Tuning a minibinder against arsenate reductase

The target is arsenate reductase from Pirellulaceae, possibly a single domain of it: MADCIPSRVSVPNQIPIMTTIYHNPRCSKSRAAVELLRSHQIEFDIVKYLEDPPSEKELAKIVKMLGITPEQLVRKKEKRFNEMELGDQVMSDKQWIAILAANPSLIERPIVVHQGKAAIGRPTENITELLGQ

The starting design is an 86-residue helical minibinder: MEAEIEELEDDFEDLIDQYNEEEFLNFLIREMRKKGLRNLSGRDIRRLRSIIRAAKRNVNDYEAMDRYRREFRRFLEELFRRARQQ

The site is rich in positive charge. It includes the target's stretch from N24 to R31, a patch formed by R75, K77, E78 and K79, and the loop residues L50, R109 and R122. The binder faces it mainly with its acidic first helix, helped by its second and fourth.

All structures and binding effects here come from computation, with nothing measured. A script picks the replacements in the binder, and each candidate is compared with the parent, the best design so far.

Problem: The binder's Y62, in helix 4, rests against the target's P25, R26 and R31. What does Y62->I do?

Solution: The modelled interaction gets stronger, and this candidate becomes the parent. I62 only grazes the target's P25 and R31. Reduced contact does not explain a gain, though the bulky ring may have been an awkward fit.

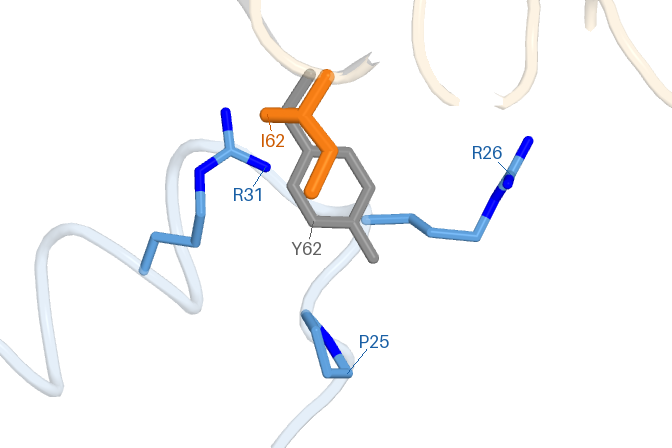
Y62->I beside the target's P25, R26 and R31, with the old side chain gray, the new one orange and target residues blue. These views use one predicted model apiece and draw its polar contacts as dashes; the text follows the consensus of the predictions, so the two can differ.

Problem: In helix 1, D14 forms salt bridges with the target's R75 and R109. How does D14->W fare?

Solution: The prediction is about level, so the parent stays. W14 lies against the target's N24, R26 and L50 and hydrogen-bonds to E78. The binder's D10 leaves the target's K29 and takes over R75 and R109, close to the like-charged E108, while the binder's V59 loses a backbone hydrogen bond to the target's R26. Gains and losses plausibly cancel.

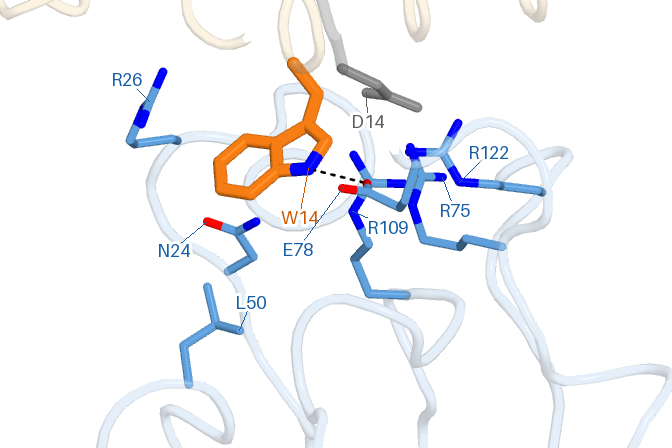
D14->W among the target's N24, R26, L50, R75, E78 and R109.

Problem: L15, also in helix 1, packs against the target's K77. What comes of L15->M?

Solution: Little changes in silico, and the replacement is dropped. M15 touches the target's K77 and E78, suggesting that either hydrophobic side chain can cover the lysine's carbon stem.

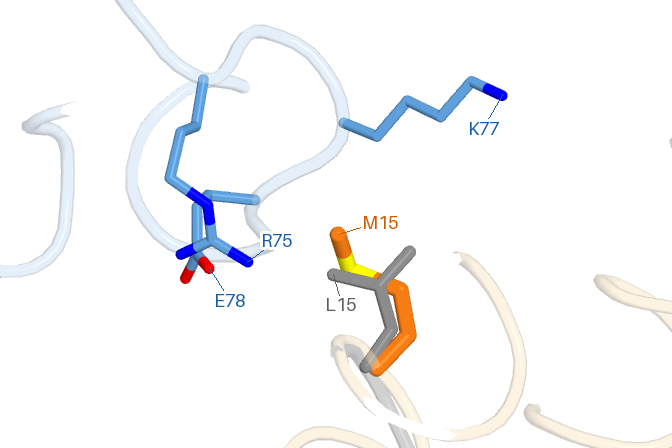
L15->M near the target's R75, K77 and E78.

Problem: The binder's L15 touches the target's K77, loop residue Y19 rests on K79, and E31 in helix 2 makes a salt bridge with K77. What about L15->A, Y19->F and E31->D together?

Solution: The predicted effect is strongly negative. F19 and D31 keep their partners, but A15 loses contact. The binder's E7 loses its bridge to the target's K77, D11 stops packing there, and the binder's K35 brings a like charge close. A poorer setting for that lysine is a likely cause, though no single replacement can be blamed.

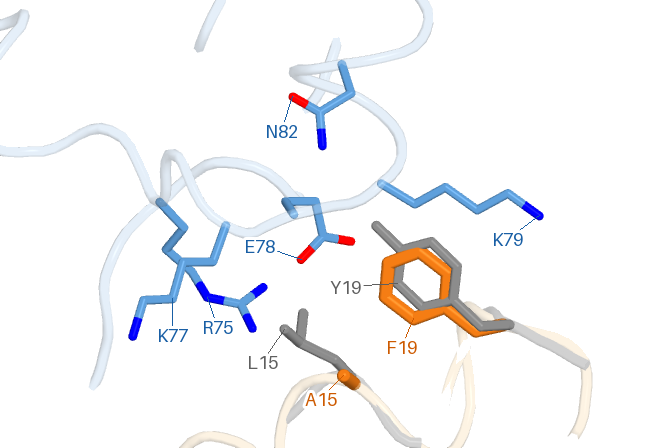
Y19->F and L15->A near the target's K77, E78 and K79.

Problem: What if E31->W alone replaces the binder's glutamate that pairs with the target's K77?

Solution: This candidate underperforms badly in silico. W31 finds no lasting contact, and the binder's E13 loses its hold on the target's C27 and S28. New contacts from the binder's L8, D10 and D11 apparently cannot compensate, so removing the charge pair may unsettle the wider interface.

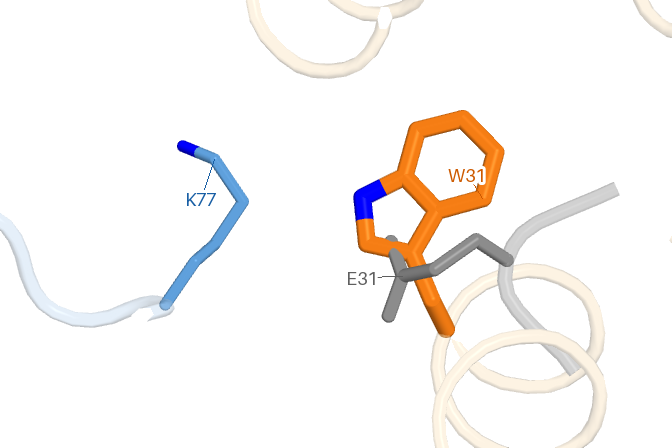
E31->W beside the target's K77.

Problem: In helix 1, E6 and E7 form salt bridges with the target's K29 and K77, while E13 packs against C27 and S28 and hydrogen-bonds to S28. How do E6->L, E7->R and E13->F fare?

Solution: The modelled interaction gets much weaker, and no reliable bound arrangement emerges. Stripping acids and adding an arginine probably suits this positive surface poorly, but the individual effects cannot be separated.

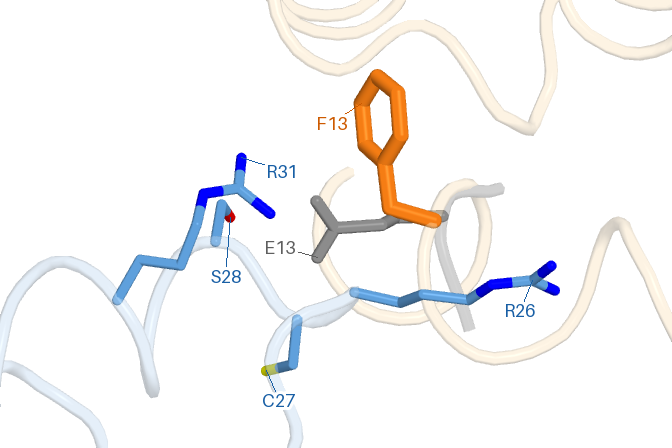
E13->F near the target's R26, C27, S28 and R31.

Problem: The binder's L15 touches the target's K77, D17 in helix 1 pairs with R26, and Y19 lies on K79. What follows from L15->M, D17->E and Y19->W?

Solution: The candidate underperforms in silico. Each new residue keeps the same partner, so the contacts leave the drop unexplained. L15->M was neutral alone, which points toward the other replacements or the combination.

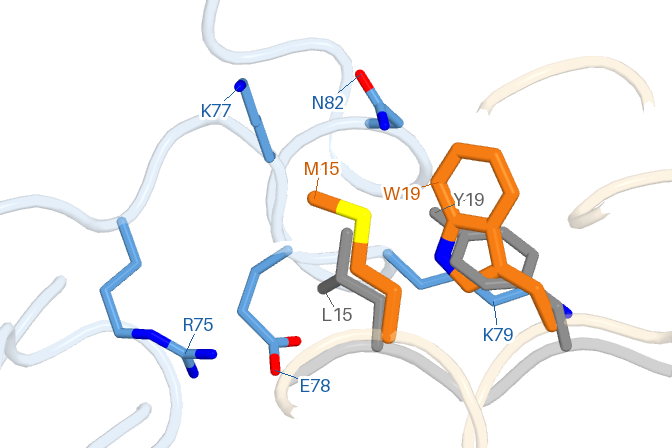
Y19->W and L15->M near the target's K77, E78 and K79.

Problem: D14 bridges to the target's R75 and R109, while the binder's M1, at the chain's start, and L25, in helix 2, have no steady contact. What do M1->Q, D14->W and L25->F do together?

Solution: The predicted effect is positive, and all three pass into the new parent. W14 packs against the target's R26 and L50 and hydrogen-bonds to E78, and the binder's D10 again swaps the target's K29 for R75 and R109. Q1 and F25 stay off the target. Since D14->W alone was neutral, they may help indirectly, perhaps through the binder's own packing.

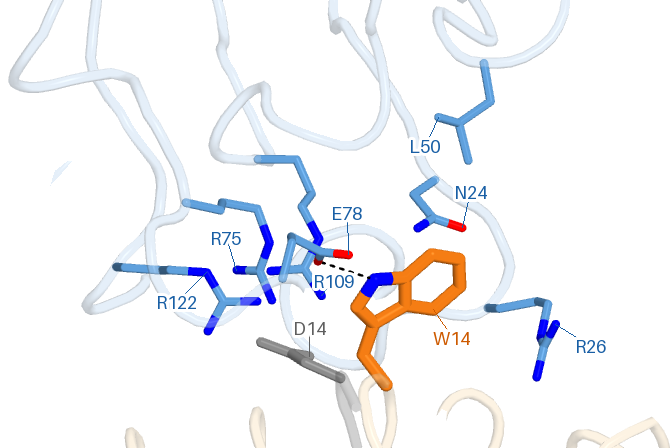
D14->W among the target's R26, L50, R75, E78 and R109.

Problem: The binder's E6 packs and pairs with the target's K29. E13 holds C27 and S28 and now bridges to R31, while I62 brushes P25 and R31. What is the effect of E6->F, E13->Q and I62->M?

Solution: Predicted binding falls sharply. F6 loses contact, and M62 rests on the target's R31. Q13 touches the target's R26 and hydrogen-bonds to R31 but gives up C27 and S28. The binder's D10 returns from the target's R75 and R109 to K29. The lost acids are plausible culprits, though neither is isolated here.

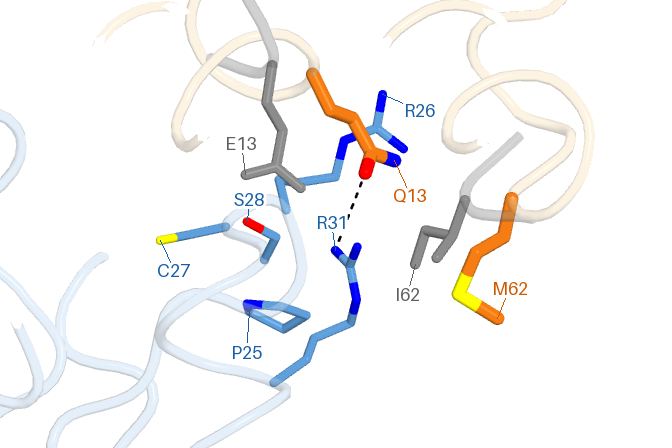
E13->Q and I62->M along the target's P25, R26, C27, S28 and R31.

Problem: E31 packs and pairs with the target's K77. In helix 4, D66 bridges to the target's R31 and R69 leans on S28. How do E31->Q, D66->E and R69->E fare?

Solution: They underperform by a wide margin in silico. E66 keeps its bridge, but Q31 and E69 scarcely reach their target partners. Either loosened contact could matter, and extra negative charge is evidently not enough by itself.

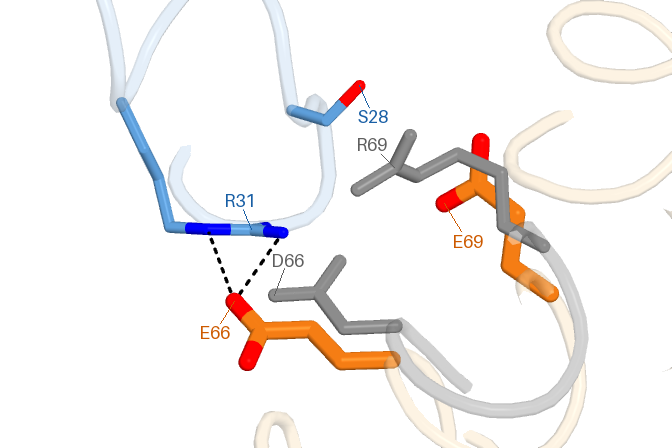
D66->E and R69->E beside the target's S28 and R31.

Problem: E31 offers the target's K77 both packing and an opposite charge. What happens with E31->M?

Solution: The modelled interaction gets weaker. M31 keeps the packing but cannot form the salt bridge, which suggests that the charge itself contributes.

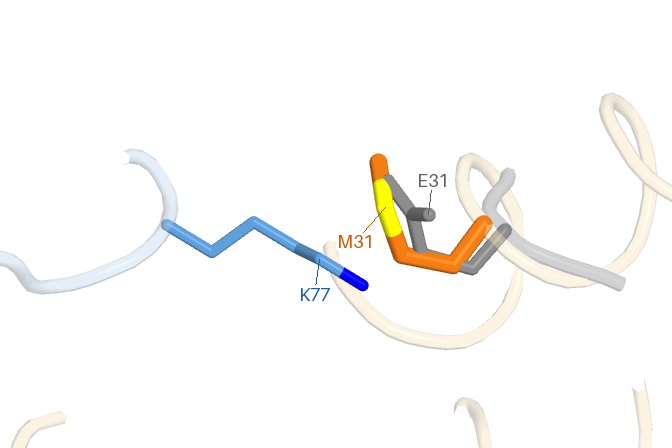
E31->M beside the target's K77.

Problem: The binder's E6 lies along the target's K29 and forms a salt bridge with it. What does E6->V do?

Solution: The predicted effect is large and negative. V6 hardly meets the target's lysine, probably because valine lacks both the reach and the charge of glutamate.

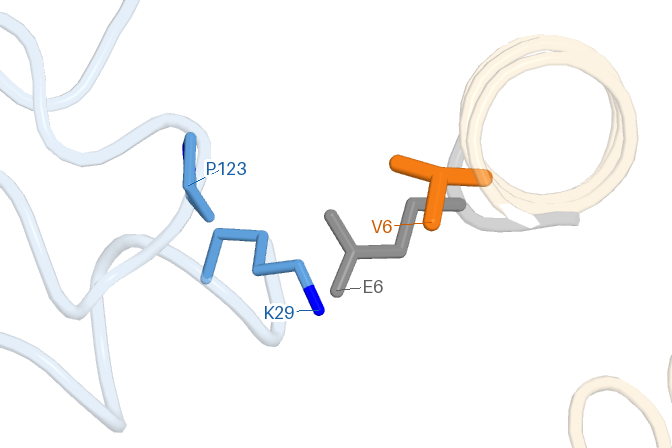
E6->V near the target's K29 and P123.

Problem: S50, in the binder's helix 3, has no steady contact with the target. What comes of S50->R?

Solution: The prediction is essentially unchanged, and the parent stays. R50 also makes no lasting contact, so its charge is presumably too distant to matter.

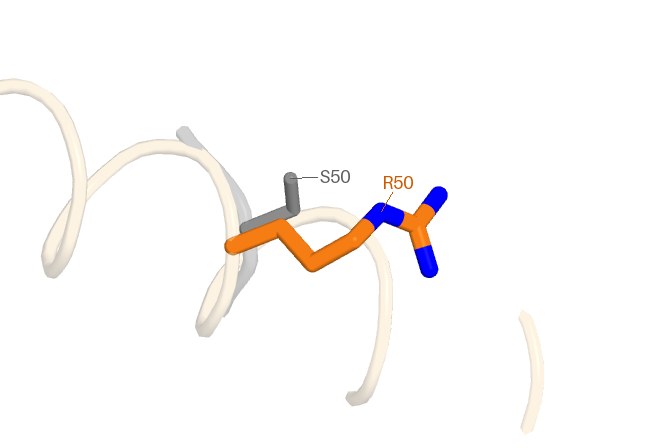
S50->R, with no target residue near enough to draw.

Problem: The binder's R69 packs against the target's S28. How does R69->K fare?

Solution: It underperforms heavily in silico. K69 hydrogen-bonds to the target's S28 in place of packing, and the binder's E6 stops packing on the target's K29. The charge is unchanged, so arginine's broad, flat tip may be what counts.

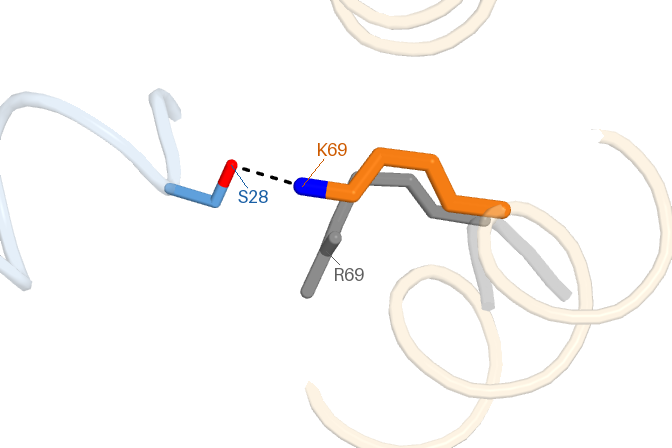
R69->K beside the target's S28.

Problem: The binder's E7 and E31 both pair with the target's K77, and E13 engages C27, S28 and R31. What follows from E7->Q, E13->D and E31->Y?

Solution: Predicted binding drops steeply, with no trustworthy placement of the binder. Two acids facing the target's K77 are gone and the one at position 13 is shorter, and any of these could contribute.

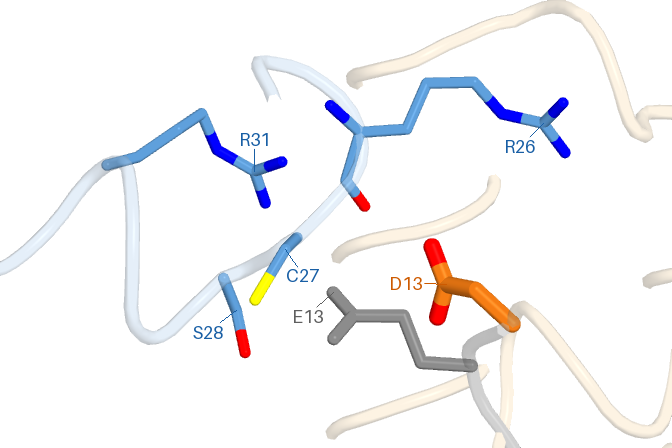
E13->D, laid onto the parent's pose, near the target's R26, C27, S28 and R31.

Problem: F27, in the binder's helix 2, packs against the target's K77. What does F27->Y do?

Solution: The modelled interaction becomes far weaker. Y27 only skims the target's K77, the binder's E6 loses its packing on K29, and E13 loses its bridge to the target's R31. The added hydroxyl may fit poorly and nudge the binder out of position.

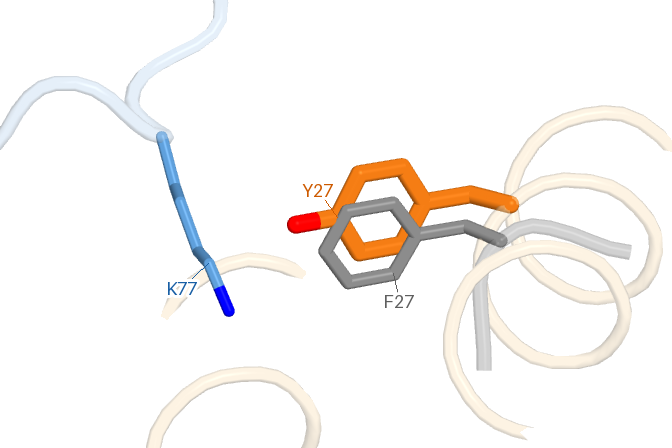
F27->Y beside the target's K77.

Problem: E13 packs on the target's C27 and S28, hydrogen-bonds to the backbone and side chain of S28, and bridges to R31. What is the effect of E13->L?

Solution: The predicted effect is severely negative, and no dependable complex forms. Leucine can make neither the hydrogen bonds nor the salt bridge, which likely anchor the binder.

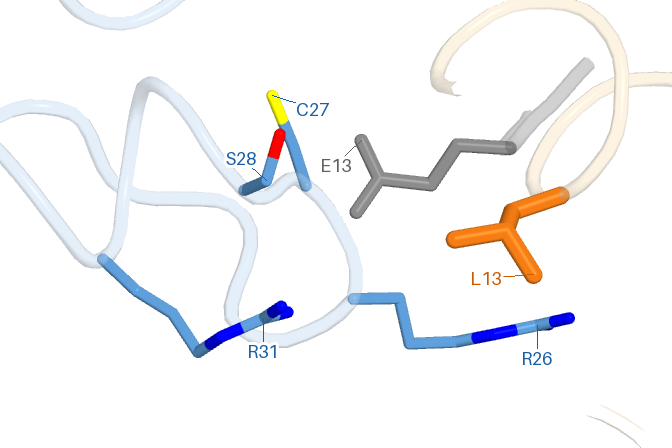
E13->L near the target's R26, C27, S28 and R31.

Problem: How does E13->F fare alone, putting a ring where the binder's glutamate meets the target's C27, S28 and R31?

Solution: It greatly underperforms in silico, again without a reliable pose. A larger hydrophobic surface seems no substitute for the polar contacts.

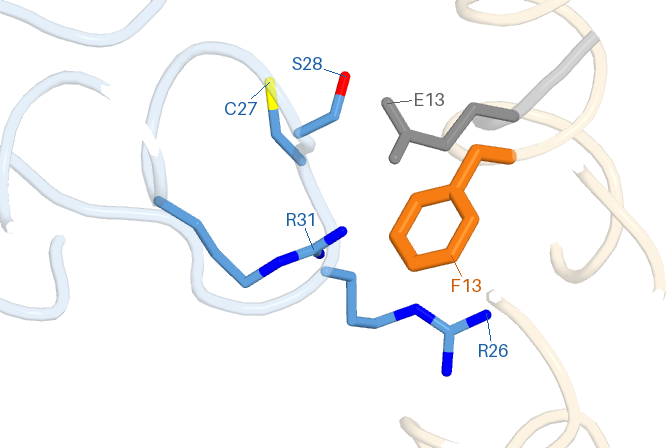
E13->F near the target's R26, C27, S28 and R31.

Problem: I51, in the binder's helix 3, makes no steady target contact. What comes of I51->L?

Solution: The candidate outperforms the parent in silico and replaces it. L51 also stays off the target, so contacts do not explain the gain. Leucine generally suits helices better than isoleucine and might steady the fold.

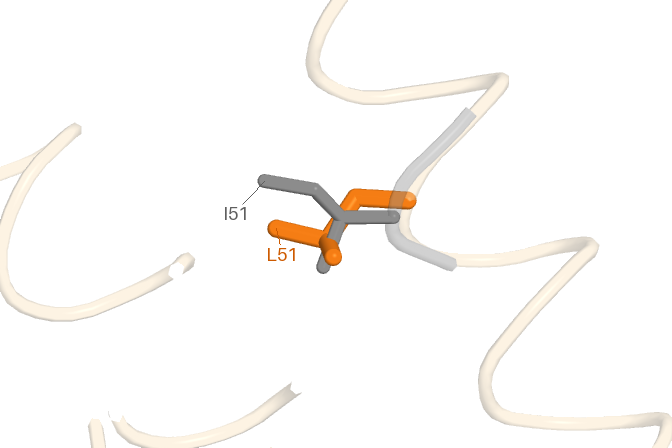
I51->L, with no target residue near enough to draw.

The best design carries M1->Q, D14->W, L25->F, I51->L and Y62->I. It far outperforms the start in silico, with a confidently predicted interface: QEAEIEELEDDFEWLIDQYNEEEFFNFLIREMRKKGLRNLSGRDIRRLRSLIRAAKRNVNDIEAMDRYRREFRRFLEELFRRARQQ

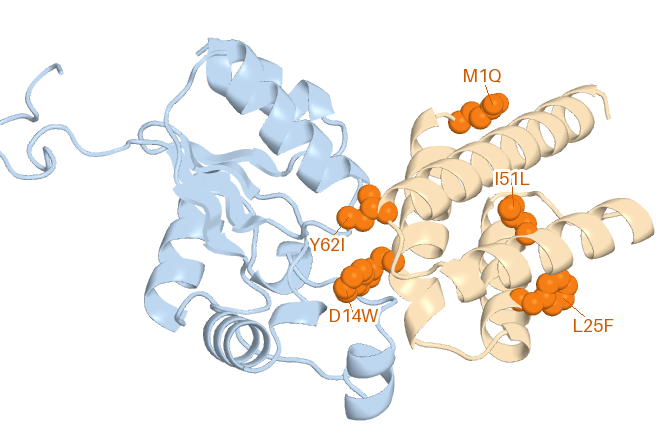
The final complex, with the target pale blue, the binder pale orange and side chains that differ from the start as orange spheres.

For this target, the predictions favor well-placed acids on the binder: glutamate at 13 for the target's S28 and R31, at 6 for K29, and at 31 for K77. In the final model, the binder's D10 pairs with the target's R75, R109 and R122, D11 with K77, D17 with R26 and D66 with R31, though none of these is tested alone.

Packing completes the predicted interface. Against the target's K77, the binder does well with phenylalanine at 27 and leucine or methionine at 15. Arginine at 69 suits the target's S28, and isoleucine is preferred over tyrosine at 62. Position 14 accepts aspartate or tryptophan, and the binder's Q18 and Y19 meet the target's K79.

The predictions argue against hydrophobic replacements for the binder's E6, E13 and E31, and against assuming that similar residues are interchangeable, as F27->Y and R69->K show. Positions away from the target are worth exploring, since a change as small as I51->L can improve predicted binding.